# Editing a nanobody against a Bacteroidota acyl carrier protein

The target is an acyl carrier protein from Bacteroidota: MTRQEILDELKKVLAPYTADKEALAKVDENTDLIKDLKINSANLVDIIIDAESKYNIEIDYDSADRMTNVGSCIDVISEKMGQGQV

The starting nanobody, numbered sequentially along its chain: QWQLVESGGGLVQAGGSLRLSCTASGFTSRGLLIGWYRQTAGNEREWVAFIVTKRFIDYADSVKGRFTISRDNAKNTVYLQMNSLKPEDTAVYYCATRTGSGGSPGDGYLYWGQGTPVTVSS

Predicted structure:
């Protein structure tokens, strides 16, 4: 999957957990999960689990620590889907 | 199979400190959220703190500034550092993890440890 394809599907994963639909529509790789999307800790757990199901991947603790903005989320997802899928 | 093991509980005088540990073992599956809860006799379990990532940490108001939660990812262990302990902190402390999603915020499943007793004497 391309980074844009990952982003498009990730927005669907994020949608149930953000009340700000304008922020969701404007999501880019620099969008911060806490500051821009107002995601709390309980939401993050659900987002990670839903992403694991959508992309058929497993996100370990160290990878989860890296997921601070949308770009780093895409990086983790791309890495976990396999080698050569950047 | 998930297995959560709490340790570090004991007897301490008011004003003192204890460090609780919660170690997860078992399957390659993991609990992304690790929380601490506490329970006094005759009451429901009270949430104390939880951690998902280094940026996603929260505390109950009653323990803010006194308790600190942290995680050592390599050891699969979550710590609760309890400082400035009060007799009101006396409880059995449980760690818990969330292993699934219900598809809505807050609907995840909780799996509990066996508990570690903490007594704070005046």
């Amino acid at each position: 999957m391309t980074r844009q394809e990952i982003l498009d599907e990730l927005k669907k994963v994020l949608a149930p957990y953000t009340a700000d639909k304008e922020a969701l529509a404007k999501v880019d790789e620099n969008t911060d999960l806490i500051k821009d999307l107002k995601i709390n800790s309980a939401n993050l757990v659900d987002i990670i689990i839903d992403a694991e199901s959508k992309y058929n991947i497993e996100i370990d603790y160290d990878s989860a620590d890296r997921m601070t903005n949308v770009g780093s989320c895409i990086d983790v997802i791309s890495e976990k889907m396999g080698q050569g899928q950047v | 199979q998930w297995q959560l093991v709490e340790s570090g509980g004991g007897l301490v005088q008011a004003g003192g400190s204890l460090r609780l540990s919660c170690t997860a073992s078992g399957f390659t599956s993991r609990g992304l959220l690790i929380g601490w809860y506490r329970q006094t006799a005759g009451n429901e379990r009270e949430w104390v703190a939880f951690i998902v990532t280094k940026r996603f940490i929260d505390y109950a108001d009653s323990v803010k500034g006194r308790f600190t939660i942290s995680r050592d990812n390599a050891k699969n262990t979550v710590y609760l550092q309890m400082n400035s302990l009060k007799p009101e902190d006396t409880a059995v402390y449980y760690c818990a993890t969330r292993t699934g999603s219900g598809g809505s915020p807050g609907d995840g499943y909780l799996y509990w440890g066996q508990g570690t007793p903490v007594t704070v004497s005046s």

Every structure and binding effect here is a computed estimate, not a measurement.

## Arg55 to Ser

In the binder's CDR2 loop, Arg55 forms a salt bridge with target Asp32 and touches Ile34 and Thr68. What happens with a small serine? Predicted binding is about the same, so the starting design remains the current lead. Ser55 only grazes Thr68, suggesting the salt bridge is dispensable.

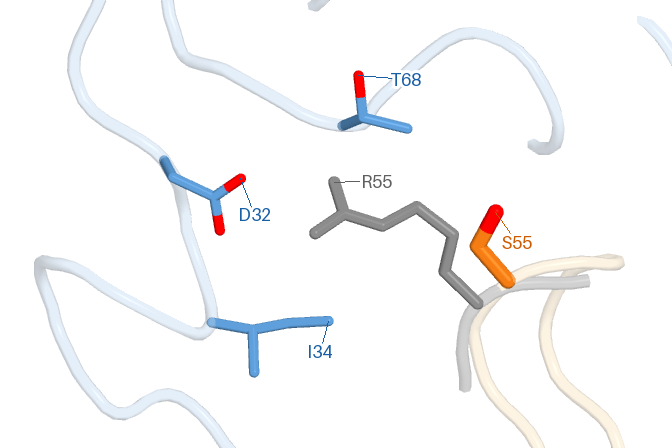
Arg55 (gray) to Ser (orange), with target Asp32, Ile34 and Thr68 in blue. In every panel, a dashed line is a polar contact in that particular model; the discussion ignores those that don't recur across predictions.

## Arg30 to Phe, Thr53 to Tyr

Binder Arg30, in CDR1, pairs with target Glu52, while CDR2's Thr53 rests against target Ala64 and Asp65. How do aromatic rings fare here? The design underperforms in silico and is dropped. It has no reliable pose, so contacts cannot show which edit is responsible.

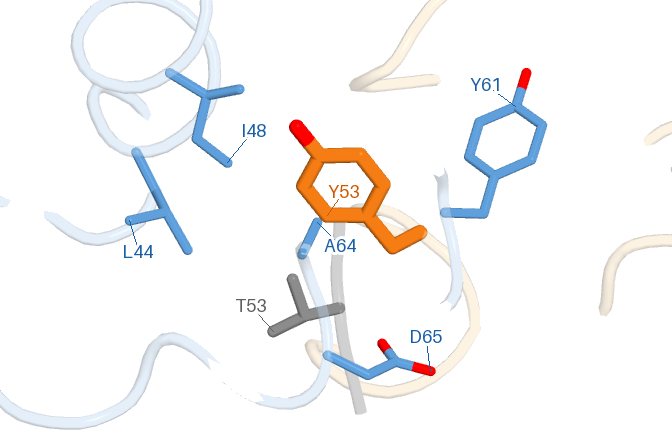
Thr53 to Tyr, near target Tyr61, Ala64 and Asp65.

## Thr28 to Tyr, Ser101 to Val

CDR1's Thr28 brushes target Glu58, and CDR3's Ser101 lies against target Ile49. What does extra hydrophobic surface do? The predicted effect is negative, and neither edit is kept. The binder's placement becomes uncertain, leaving the cause open.

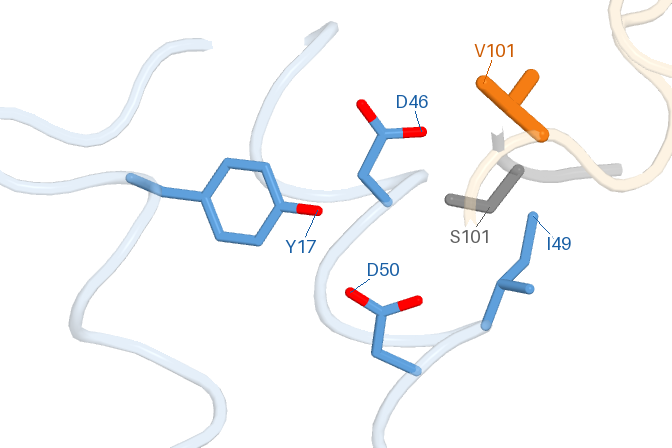
Ser101 to Val, overlaid on the earlier pose beside target Asp46, Ile49 and Asp50.

## Gly103 to Ser

Gly103 in CDR3 has no lasting contact with the target. Does adding a side chain matter? Predicted binding is essentially unchanged, and glycine stays. Serine finds no steady partner either, which probably explains the indifference.

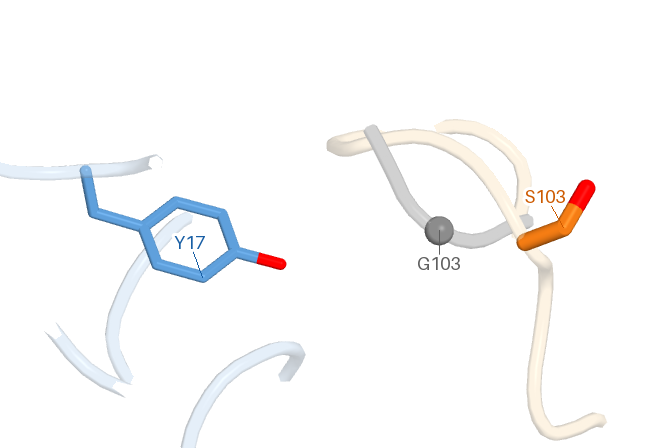
Gly103 to Ser, with target Tyr17.

## Leu32 to Ile, Thr53 to Leu

CDR1's Leu32 touches target Ile48 and Tyr61, and binder Thr53 meets target Ala64 and Asp65. What do aliphatic replacements bring? Expected affinity is about level, so the current lead stands.

The pose shifts, placing Ile32 against target Val45, Ile48 and Ala64, while Leu53 adds target Tyr61. Other CDR2 contacts disappear, so gains and losses may cancel.

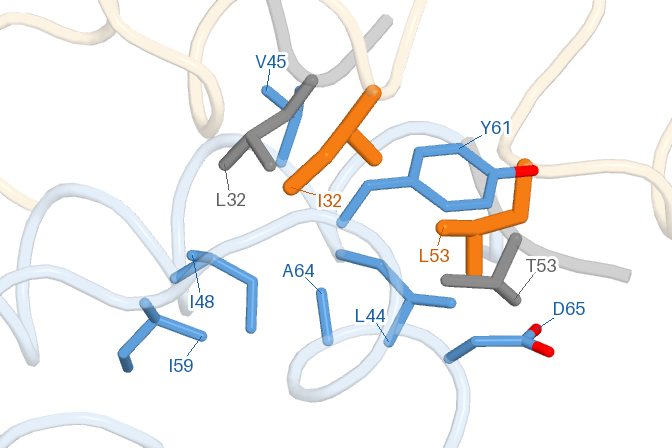
Leu32 to Ile and Thr53 to Leu, among target Val45, Ile48, Tyr61 and Ala64.

## Arg30 to Trp, Ser104 to Ile

Binder Arg30 has its salt bridge to target Glu52, whereas CDR3's Ser104 has no stable partner. What if both become hydrophobic? The pair is predicted to weaken binding and is discarded. No trustworthy pose emerges. Large rings may suit position 30 poorly, though neither Phe nor Trp is tested alone.

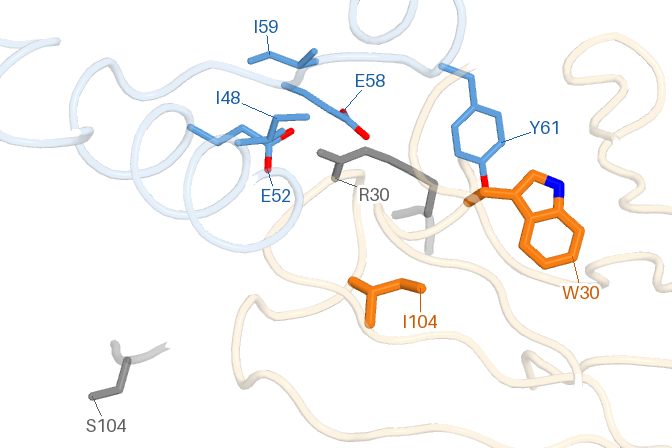
Arg30 to Trp and Ser104 to Ile, overlaid on the earlier pose with target Glu52, Glu58 and Tyr61.

## Arg98 to Tyr

CDR3's Arg98 leans on target Val45 and forms a salt bridge with Asp46. Does its charge matter? Predicted binding hardly moves, and arginine is retained. Tyr98 still covers Val45 and hydrogen-bonds to Asp46, so a neutral donor can apparently do similar work.

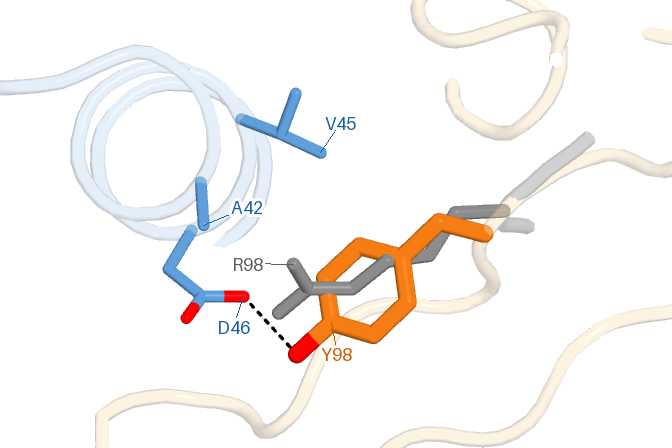
Arg98 to Tyr, beside target Ala42, Val45 and Asp46.

## Phe56 to Gln, Gly100 to Leu

CDR2's Phe56 nestles among target Ile34, Ile39, Asn40, Ser41 and Leu44, while CDR3's Gly100 skims target Ile49. What follows from making the former polar and the latter larger? The edits are expected to reduce affinity and are left behind. The pose is unresolved, but losing a ring from a partly hydrophobic patch and restricting CDR3 are both plausible costs.

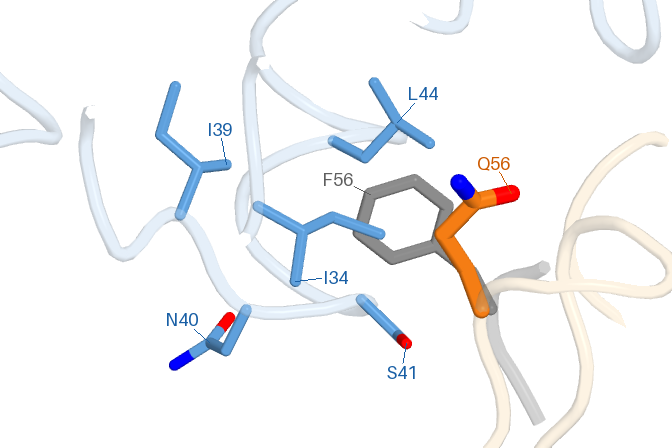
Phe56 to Gln, among target Ile34, Ile39, Ser41 and Leu44.

## Phe50 to Thr, Thr53 to Asn

In CDR2, Phe50 just reaches target Ser41, and Thr53 sits on target Ala64 and Asp65. How does a more polar pair perform? Predicted binding is reduced, and the current lead holds. Without a dependable pose, there are no new contacts to explain why.

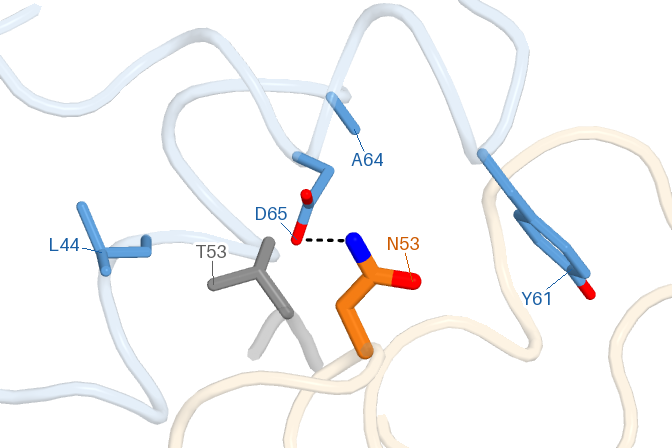
Thr53 to Asn, near target Tyr61, Ala64 and Asp65.

## Val52 to Asn, Ser101 to Met

CDR2's Val52 presses against target Ser41, Leu44 and Val45, and binder Ser101 against target Ile49. What if their polarities are swapped? This design underperforms in silico and is set aside. Its placement is unclear, though an amide could be costly to bury against leucine and valine. Methionine may also contribute.

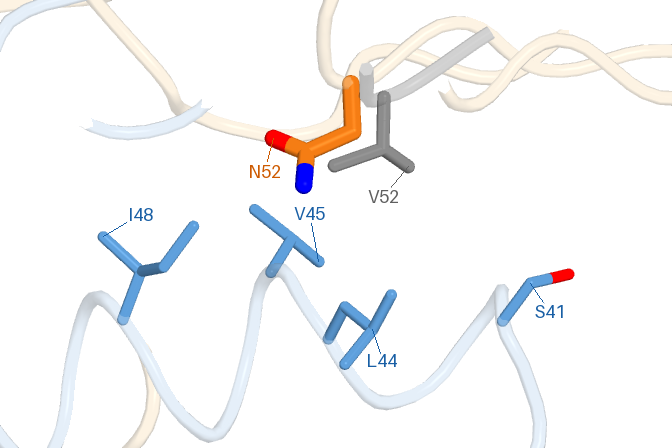
Val52 to Asn, facing target Ser41, Leu44 and Val45.

## Lys54 to Pro, Phe56 to Tyr

The backbone of CDR2's Lys54 hydrogen-bonds to target Asp65, and binder Phe56 occupies the patch around target Ile34 and Leu44. What do a proline and an added hydroxyl do? Together they are predicted to strengthen binding, and this becomes the current lead.

Tyr56 keeps its ring against target Ile34, Ser41 and Leu44 and adds a hydrogen bond to the backbone of target Met67. Pro54 gives up the Asp65 bond and only brushes target Tyr61. The new hydrogen bond, a stiffer loop or both could account for the gain.

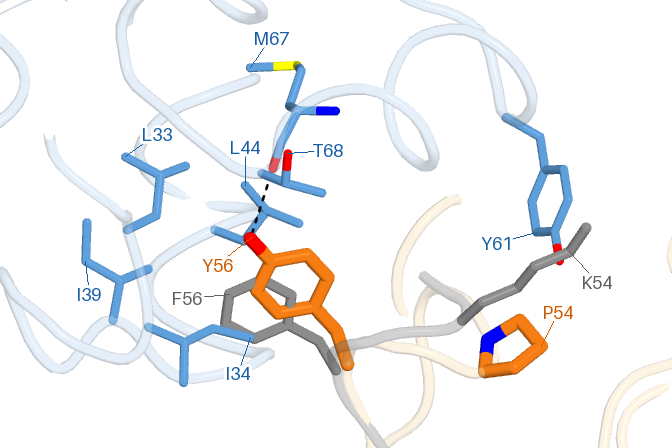
Lys54 to Pro and Phe56 to Tyr, with target Ile34, Leu44, Tyr61 and Met67.

## Gly100 to Ile, Pro105 to Arg

In the current lead's CDR3, Gly100 grazes target Asp46 and Ile49, and Pro105 rests on target Pro16 and Tyr17. How does the loop take larger residues? The predicted effect is negative, so neither is adopted. No pose is convincing, but replacing glycine and proline may disturb the loop's shape.

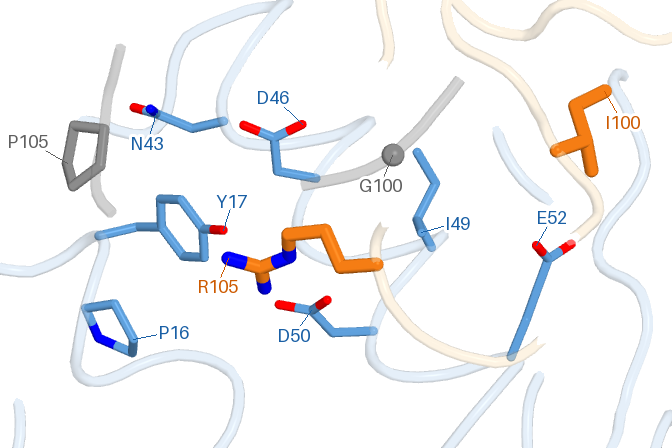
Gly100 to Ile and Pro105 to Arg, overlaid on the earlier pose near target Pro16, Tyr17, Asp46 and Ile49.

## Gly31 to Ile, Leu33 to Gly

In CDR1, Gly31 now lacks a steady contact, while Leu33 touches target Ser41, Ala42 and Val45. What happens when the bulk moves along the loop? Predicted binding is greatly improved, and both edits enter the current lead.

Their own contacts do not explain it: Ile31 has no lasting target partner, and Gly33 scarcely reaches Val45. However, the pose shifts, and binder Arg30 gains a salt bridge to target Glu58 and a hydrogen bond to the Ile59 backbone. The pair may reshape CDR1 so that the binder seats better.

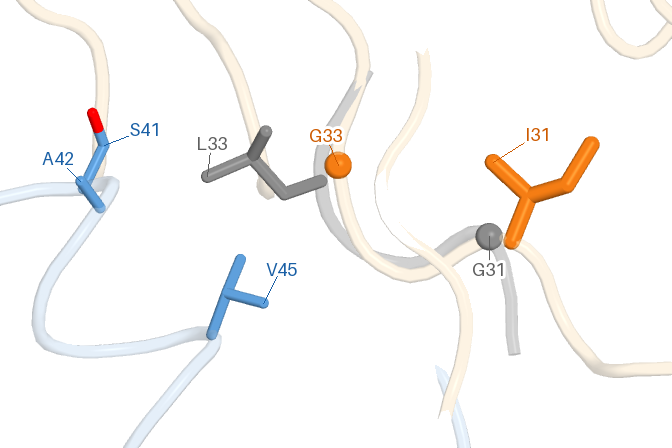
Gly31 to Ile and Leu33 to Gly, with target Ser41, Ala42 and Val45.

## Arg30 to Asn

Binder Arg30 now engages target Glu52, Glu58 and the Ile59 backbone. How does a short, neutral amide compare? It is expected to enhance affinity and joins the current lead.

Asn30 loses those interactions and simply rests against target Asp60, so the contacts offer no clear explanation. Perhaps exposed salt bridges repay little of the cost of immobilizing a long arginine.

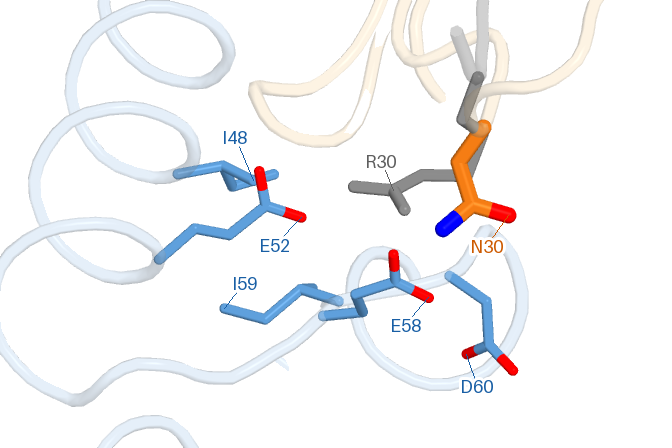
Arg30 to Asn, near target Glu52, Glu58, Ile59 and Asp60.

## Leu32 to Phe, Ser101 to Lys

Binder Leu32 now sits on target Val45, Ile48 and Ile49, and the backbone of binder Ser101 hydrogen-bonds to target Glu52. What does enlarging both do? Predicted binding is sharply reduced, and the design is dropped.

Phe32 holds no steady contact, and Lys101 only skims Ile49. The ring may fit the helix surface poorly, although the lost backbone bond could matter too.

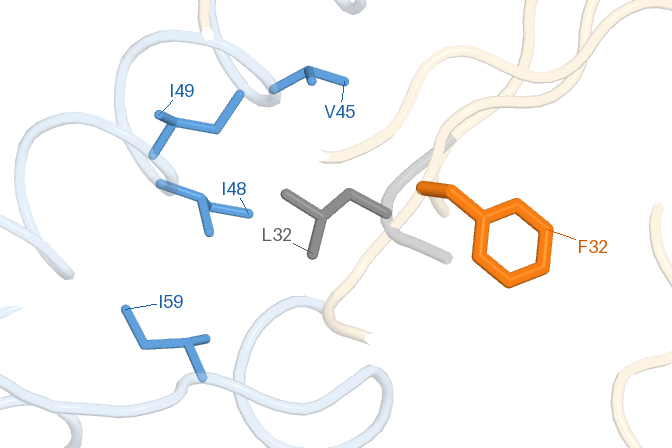
Leu32 to Phe, with target Val45, Ile48 and Ile49.

## Leu110 to Tyr

CDR3's Leu110 makes no regular contact with the target. Does its identity count? Tyrosine is predicted to weaken binding greatly, so leucine stays. Tyr110 is also away from the target, so direct contacts cannot explain this. Leucine may help support CDR3's conformation.

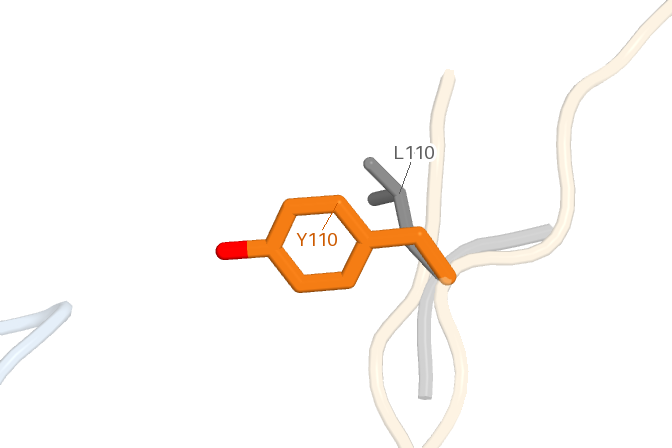
Leu110 to Tyr, with no target residue close enough to draw.

## Leu32 to Tyr, Tyr109 to Lys

Binder Leu32 covers target Val45, Ile48 and Ile49, while CDR3's Tyr109 has no steady target partner. How do tyrosine and lysine fare in their places? The design underperforms in silico and is not kept.

Tyr32 preserves that packing and adds a hydrogen bond to target Glu52. Yet binder Phe50 loses touch with target Ala42, as it does in the Phe32 design. A ring here may nudge the interface apart, or Lys109 may unsettle CDR3.

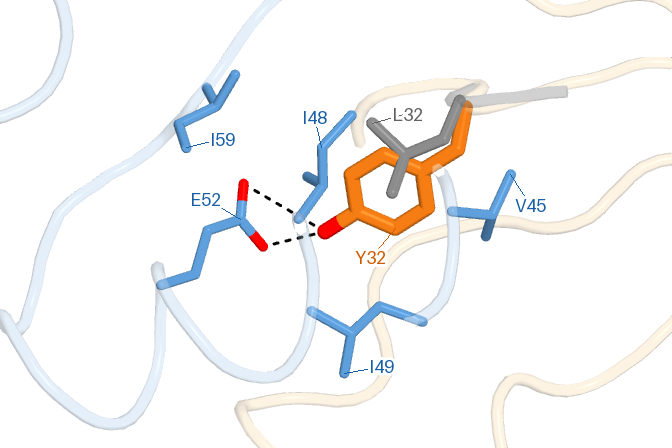
Leu32 to Tyr, against target Val45, Ile48, Ile49 and Glu52.

## The resulting nanobody

The best design carries Arg30 to Asn, Gly31 to Ile, Leu33 to Gly, Lys54 to Pro and Phe56 to Tyr. It far outperforms the start in silico, with a confidently predicted interface.

Its sequence is: QWQLVESGGGLVQAGGSLRLSCTASGFTSNILGIGWYRQTAGNEREWVAFIVTPRYIDYADSVKGRFTISRDNAKNTVYLQMNSLKPEDTAVYYCATRTGSGGSPGDGYLYWGQGTPVTVSS

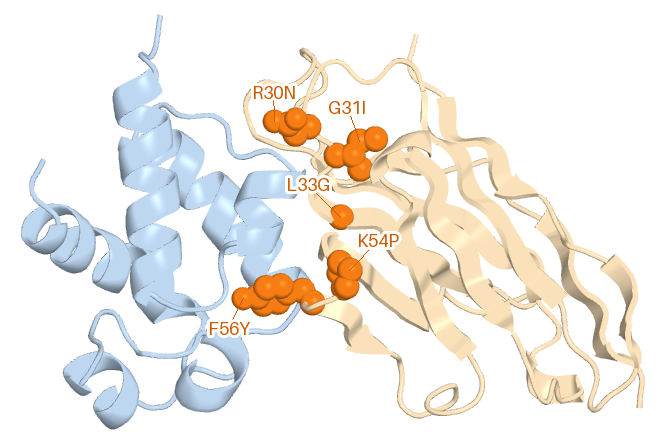
The whole complex, with the target pale blue, the binder pale orange and side chains that differ from the start as orange spheres.

## What this target wants from a binder

The predictions favor hydrophobic cover for the target helix spanning Ser41 to Ile49, supplied by compact aliphatic side chains at binder positions 32 and 52 and by Phe50. At binder position 56 they favor a ring against target Ile34 and Leu44, with tyrosine also bonding to the Met67 backbone. Binder Thr53 and framework Arg71 and Asn73 meet target Tyr61.

Around this core, binder Asp58 hydrogen-bonds to target Ser41, and the binder's Ser101 backbone to target Glu52. Salt bridges appear optional: binder position 98 accepts arginine or tyrosine opposite target Asp46, position 55 tolerates serine, and position 30 does better with asparagine. Loop shape seems to matter more, with Ile31 and Gly33 favored as a pair, and Pro54 alongside Tyr56.

The predictions disfavor tyrosine at binder position 110. Less certainly, because the evidence comes from paired edits, they also disfavor rings at 30 and 32, amides at 52, 53 and 56, and larger side chains at 100 and 101.